The target is the reverse transcriptase RNase H-like domain-containing protein from Sesamum.

Target sequence: MQRVHELKQVCNNLPKLAIPQDEDELVVYTDANDYRWAAVLMKKTTTGEEPCRYTGGLFTEQQAQMWHINEKEFFAVWKAFKKWPLFLLAKEFTLKVDNTNVKVFLKNKLESKIEKTCIIRWQAECQYYCYNIVVIKSHENVLADFLTRDGGI

Starting minibinder: DEDEENLEEVEEIEEEFKTGDHPYRERLRKALQLIERLLKQQDDLYEEMPYASKEGKNEEYEELAERYEKKRRLIFRLRDFAFDSYKEYIKSQ

The two are predicted to dock like this:
């Protein structure tokens, strides 16, 4: 299934959204750039993954100016978790990101004297969820990346 | 008040599970919907905290932070309950 070419065709013609069932394994992809963030909720199938939900948005001018790119990518994770609690709080899921610094924000002890108050809050609230983190290559994060571009969400 | 109402609802949900007559999906949905409401209540509190701090209202800030922490504890309690319920449901399938 996997070619960047094939994924770009799917993104250009967004498919009907699947409905996750209780037994489905769930995967969340996130991405951000300087101006936009996006997330995709997928369910695993025997043939691959099917998209179930999309979300995203623009950063405000203040957010875009004040946040480092790594903080923006962490924001995308926090927003995705908060967007879909009815799916994500009930069971373990997989989080896929292409930025290792997001894993640091999620897993490491953060010092309040160094990190922004919002970063400390986001880490604390992500602790409500049970998930595995997988760092993937950027070419494997095509759909979330597409949704962060002009013409996306 | 809001925190007392939240606690009463948590206790009702937990009791409904113990009696066992309702479908698993309905019990789980109620728990997750309450967590969603608790998360929204935390958002409201978080947005209010900077104003209290900037105006030098330390007691007001501490009260908001305490209410935030109460909601955090209820969220963990419900999340743990939901996970335990899910594990039992999957084993029964």
């Amino acid at each position: 299934m996997q070619r960047v070419h094939e994924l770009k065709q799917v993104c250009n013609n967004l498919p009907k959204l699947a409905i996750p069932q209780d037994e489905d394994e769930l995967v969340v992809y996130t991405d951000a750039n300087d101006y936009r963030w996006a997330a995709v909720l997928m369910k695993k199938t025997t043939t691959g993954e099917e998209p179930c939900r999309y979300t995203g948005g623009l950063f405000t001018e203040q957010q875009a100016q004040m946040w480092h790119i790594n903080e923006k990518e962490f924001f995308a994770v926090w927003k995705a978790f908060k967007k879909w609690p009815l799916f994500l709080l009930a069971k373990e899921f997989t989080l896929k990101v292409d930025n290792t610094n997001v894993k640091v924000f999620l897993k490491n002890k953060l010092e309040s004297k160094i990190e922004k108050t919002c970063i400390i809050r986001w880490q604390a609230e992500c602790q409500y969820y049970c998930y595995n983190i997988v760092v993937i290559k950027s070419h494997e994060n095509v759909l979330a990346d597409f949704l962060t571009r002009d013409g996306g969400i | 008040d809001e925190d007392e109402e939240n606690l009463e609802e948590v206790e009702e949900i937990e009791e409904e599970f113990k009696t066992g007559d309702h479908p698993y999906r309905e019990r789980l949905r109620k728990a997750l919907q309450l967590i969603e409401r608790l998360l929204k209540q935390q958002d409201d509190l978080y947005e209010e905290m900077p104003y209290a701090s900037k105006e030098g209202k330390n007691e007001e800030y501490e009260e908001l932070a305490e209410r935030y922490e109460k909601k955090r504890r209820l969220i963990f309690r419900l999340r743990d309950f939901a996970f335990d319920s899910y594990k039992e449901y999957i084993k029964s399938q």

All structures and binding effects described here were predicted by computation, not measured in experiments.

## Trial 1: positions 32 and 46

The binder received L to Y at position 32 and Y to D at position 46, and was predicted to bind far worse than the starting design. Both sites lay in helix 2, where L32 had packed against target L86 and L89, and Y46 against target R121. The variant had no reliable pose. Crowding at 32 or loss of the ring at 46 could have been responsible.

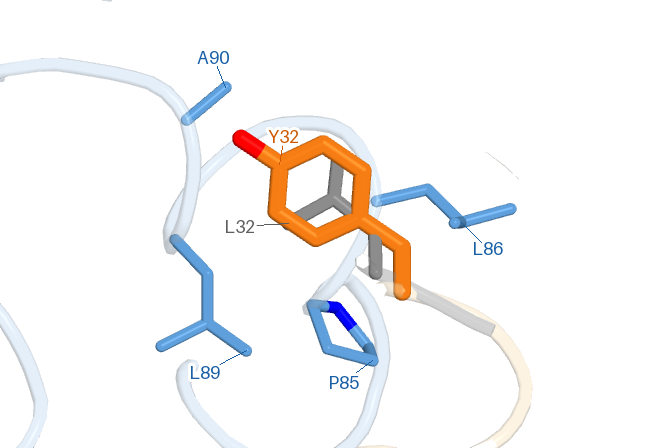
L to Y at position 32 beside target P85, L86, L89 and A90, with the old side chain gray, the new one orange and target residues blue. Only one of the repeated predictions is pictured each time, with dashes for its possible hydrogen bonds; some don't hold up in repeat predictions, and the text doesn't count them.

## Trial 2: position 42

Q to L at position 42, in helix 2, made predicted binding worse. Q42 had hydrogen-bonded to target Y128. Leucine's side chain cannot form that bond, which may explain the loss, although the variant could not be placed with confidence.

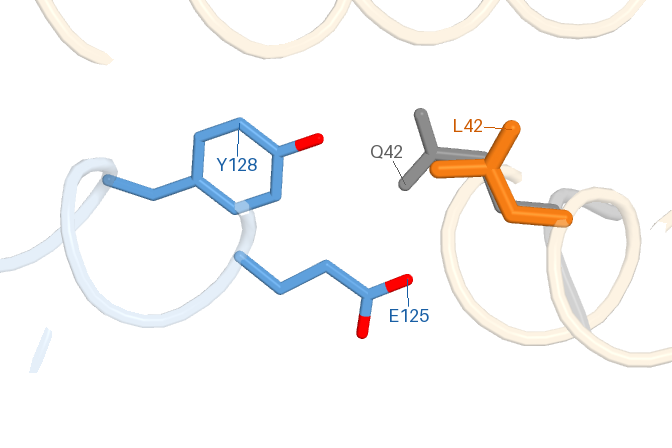
Q to L at position 42, near target E125 and Y128.

## Trial 3: positions 39 and 46

With L to V at position 39 and Y to S at position 46, the design was predicted to bind far worse. L39, in helix 2, had rested against target P85 and Y128, and Y46 against target R121. No dependable pose emerged. Both replacements were smaller and probably removed packing surface, but their effects could not be separated.

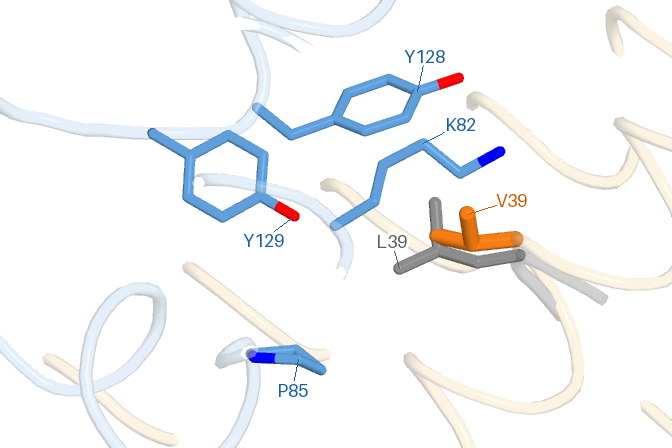
L to V at position 39, with target K82, P85, Y128 and Y129.

## Trial 4: positions 25 and 46

R to K at position 25 and Y to W at position 46 gave a variant predicted to bind far better, and it became the working design. K25, in helix 2, kept the salt bridge to target D22 and also packed against it. W46 still lay against target R121 and now reached target T117. The broader ring plausibly covered more of this helical surface, though either substitution could have supplied the gain.

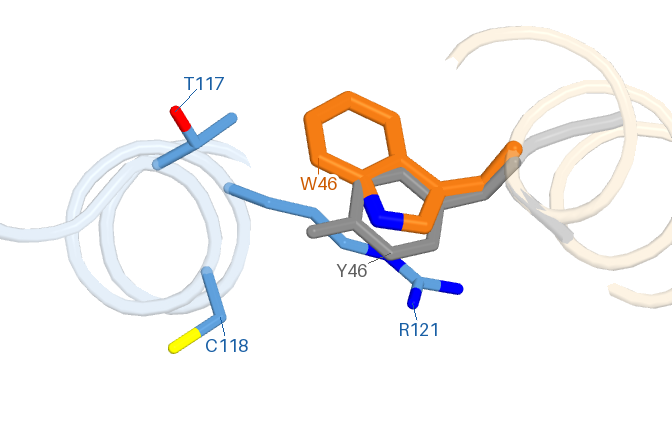
Y to W at position 46, beside target T117, C118 and R121.

## Trial 5: position 36

Predicted binding was far worse after E to D at position 36. E36, in helix 2, had packed against target P85. Aspartate keeps the charge but is a carbon shorter and less favorable in helices. Either difference might have mattered, but the pose was too uncertain to tell.

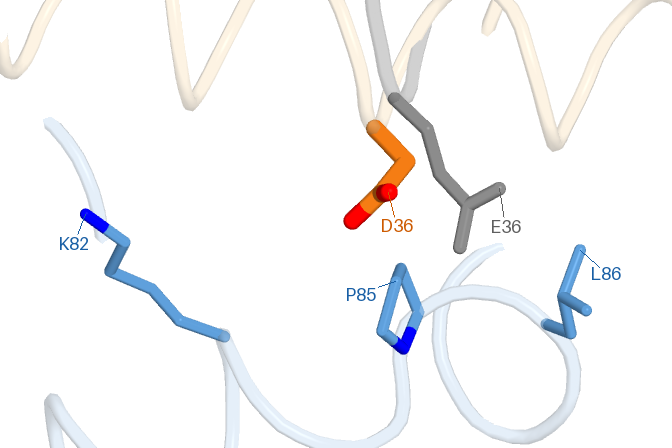
E to D at position 36, near target K82, P85 and L86.

## Trial 6: position 46

W to Q at position 46 was predicted to bind far worse. The tryptophan had covered target T117 and R121, whereas the glutamine variant found no reliable placement. This single substitution suggested that the site needed an aromatic face, in keeping with the earlier pairs containing aspartate or serine here.

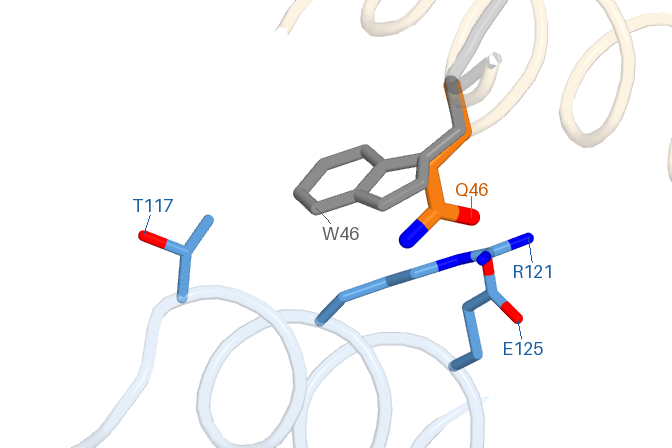
W to Q at position 46 near target T117, R121 and E125, with the variant laid onto the earlier design's pose.

## Trial 7: position 36

Changing E to Q at position 36 led to worse predicted binding. Q36 packed against target P85 just as E36 had, so the contacts did not explain the drop. Taken with the aspartate result, it hinted that both length and negative charge mattered.

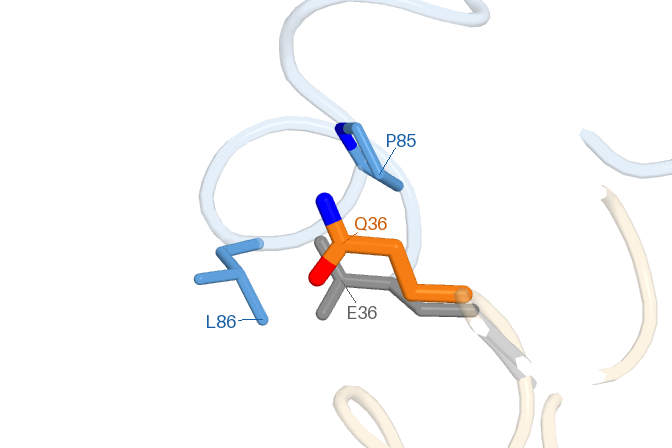
E to Q at position 36, beside target P85 and L86.

## Trial 8: positions 68 and 83

A variant with Y to R at position 68 and F to L at position 83, both in helix 3, was predicted to bind worse. Y68 had hydrogen-bonded to target E125, but R68 made no lasting contact despite its complementary charge. L83 kept the packing on target A90 and K91 but lost target C130. Elsewhere, binder I90 gained target D22, while binder E36, W46 and R72 lost their packing on target P85, T117 and A124, respectively. Neither substitution could be singled out.

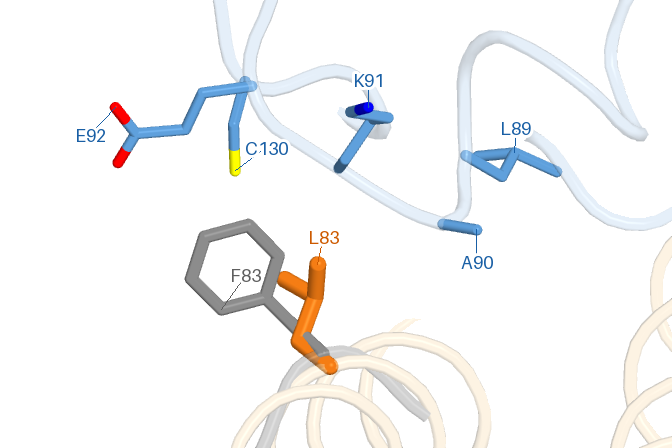
F to L at position 83, with target L89, A90, K91 and C130.

## Trial 9: positions 43 and 72

D to Y at position 43 together with R to I at position 72 left predicted binding far worse. D43, in helix 2, had formed salt bridges with target K82 and R121. R72, in helix 3, had hydrogen-bonded to target Q127 and the A124 backbone while packing on target A124 and Y128. The variant lacked a trustworthy pose, perhaps because the replacements could not reproduce this polar network.

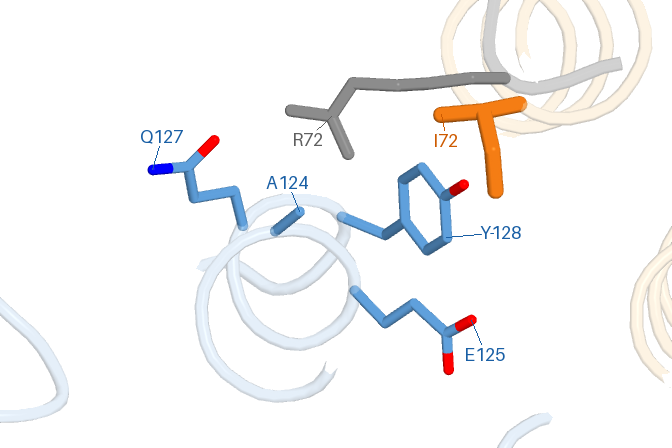
R to I at position 72 near target A124, Q127 and Y128, with the variant laid onto the earlier design's pose.

## Trial 10: position 72

On its own, R to S at position 72 was predicted to bind worse. S72 hydrogen-bonded to and packed against target Y128 but no longer reached target A124 or Q127. Binder R79 gained a hydrogen bond to the target's Q127 backbone, which apparently did not make up for losing arginine's reach at 72.

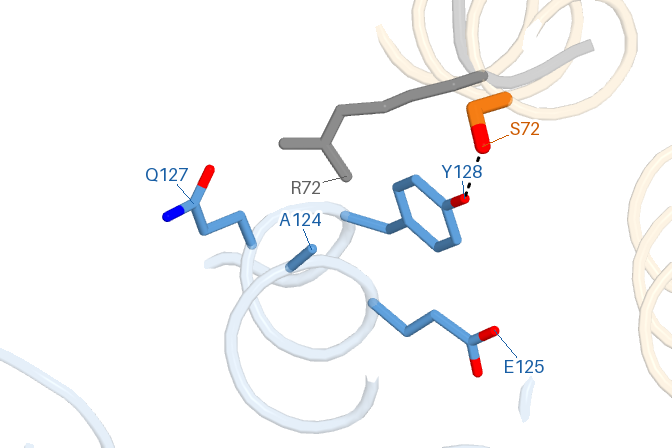
R to S at position 72, beside target A124, Q127 and Y128.

## Trial 11: positions 36 and 90

The pairing of E to L at position 36 and I to M at position 90 worsened predicted binding. L36 added target L86 to its packing on P85 but gave up the negative charge. In helix 3, I90 had packed against target E23, whereas M90 only grazed target D22. The extra hydrophobic contact was not enough, and either substitution may have carried the cost.

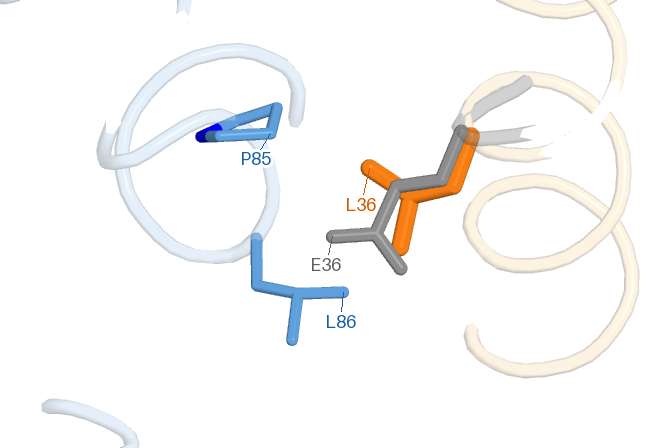
E to L at position 36, against target P85 and L86.

## Trial 12: position 43

With D to E at position 43, the binder was predicted to bind worse. E43 kept the salt bridge to target K82 but lost the one to target R121. The close approach to the like-charged target E125 disappeared and binder R79 gained packing on target Y128, yet neither compensated. Aspartate's shorter side chain seemed better placed to engage both basic residues.

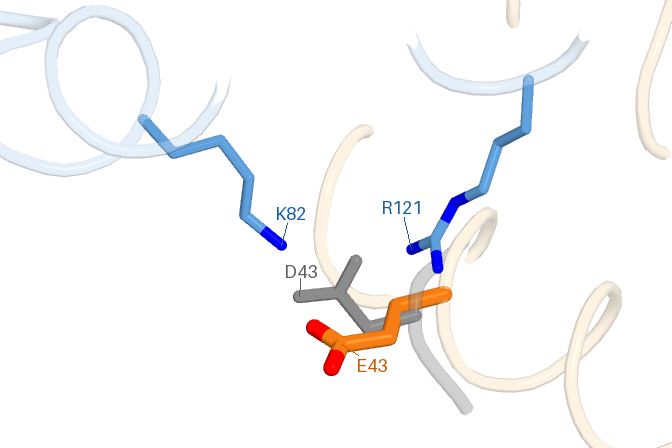
D to E at position 43, with target K82 and R121.

## Trial 13: position 83

F to Q at position 83 was predicted to bind far better and was carried into the working design. F83 had packed against target A90, K91 and C130. Q83 kept only the A90 packing but added a hydrogen bond to the backbone of target L89. Binder Y86 also gained packing on target A90, and binder I90 on target D22. The backbone at the edge of this target loop probably suited an amide better than a nonpolar ring.

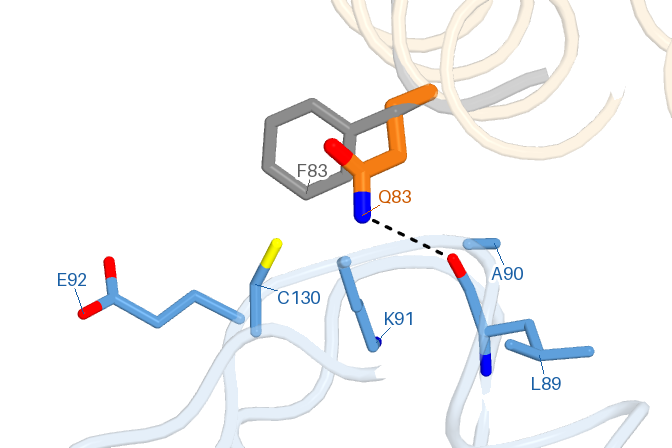
F to Q at position 83, beside target L89, A90, K91 and C130.

## Trial 14: positions 28 and 54

L to K at position 28 and K to A at position 54, both in helix 2, left predicted binding about the same, and neither was kept. L28 had only brushed target A90, while K28 packed against it and formed a salt bridge with target D22. Position 54 made no stable contact in either form. Binder Q83 gained packing on target K91 and C130, but binder Y86 lost target A90, and binder Y89 lost its hydrogen bond and packing with target D22. These gains and losses may have cancelled.

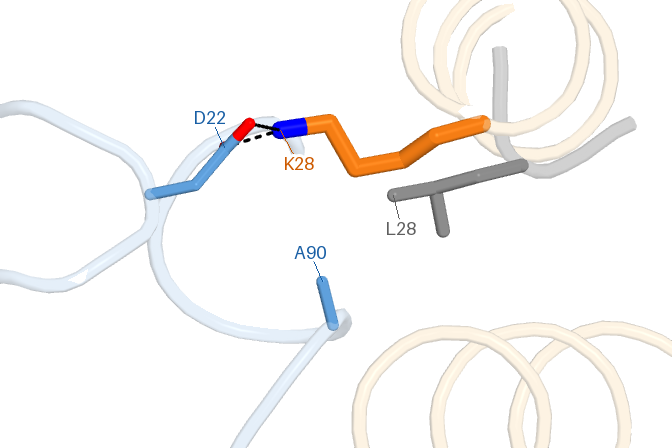
L to K at position 28, near target D22 and A90.

## Trial 15: positions 39 and 77

Combining L to F at position 39 with R to E at position 77 produced a design predicted to bind worse. L39 had packed on target Y128, and F39 added target K82, P85 and L89, while binder E36 lost its contact with target L86. Position 77, in helix 3, had no consistent target contact before or after. The ring may have crowded the interface, or the charge reversal may have acted indirectly.

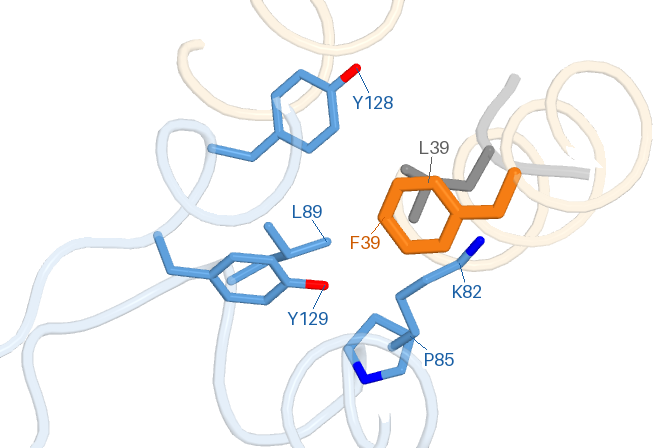
L to F at position 39, among target K82, P85, L89 and Y128.

## Trial 16: position 33

Q to Y at position 33 made essentially no difference to predicted binding and was not kept. Neither side chain at this helix 2 site held a contact with the target, which probably explained the tolerance.

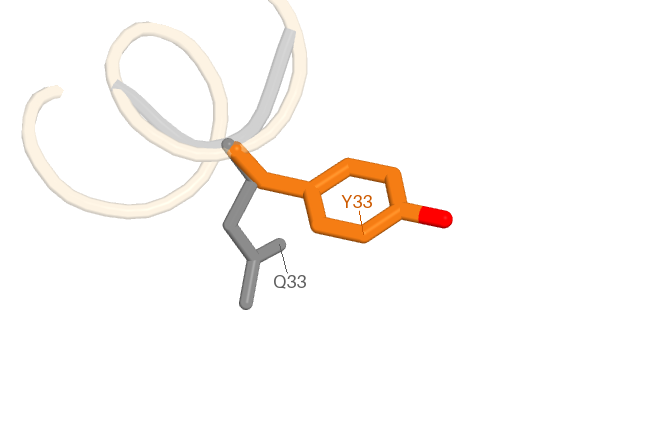
Q to Y at position 33, with no target residue close enough to be drawn.

## Final design

The best design carried R to K at position 25, Y to W at position 46 and F to Q at position 83. It was predicted to bind far better than the start, with a confidently modelled interface.

Final sequence: DEDEENLEEVEEIEEEFKTGDHPYKERLRKALQLIERLLKQQDDLWEEMPYASKEGKNEEYEELAERYEKKRRLIFRLRDFAQDSYKEYIKSQ

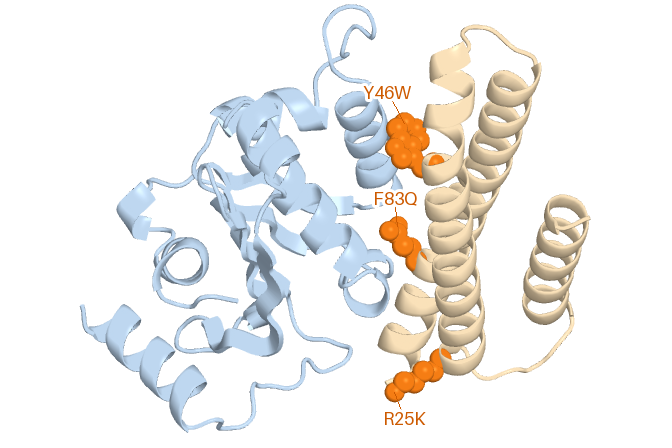
The final complex, with the target pale blue, the binder pale orange and side chains that differ from the start as orange spheres.

## What the target wants from a binder

On binder helix 2, the predictions favored a broad aromatic at 46 over target T117 and R121, aspartate at 43 bridging target K82 and R121, and glutamine at 42 bonding to target Y128. Glutamate was preferred at 36, beside target P85 and L86. Aliphatic L32, I35 and L39 met target L86, L89 and Y128, respectively, and a basic residue at 25 paired with target D22.

On helix 3, they favored arginine at 72, reaching target A124, Q127 and Y128, and glutamine at 83, bonding to the target's L89 backbone. Binder I75, F76 and R79 also packed around target Y128, binder Y68 bonded to target E125, and binder Y86, Y89 and I90 covered the target loop at D22 and E23.

The predictions argued against non-aromatic residues at 46, shortening or neutralizing E36, lengthening D43, and removing the hydrogen-bonding groups of Q42 or R72. Resizing L32 or L39 also looked unfavorable, though it was tried only alongside other substitutions. Added contacts alone did not reliably improve predicted binding.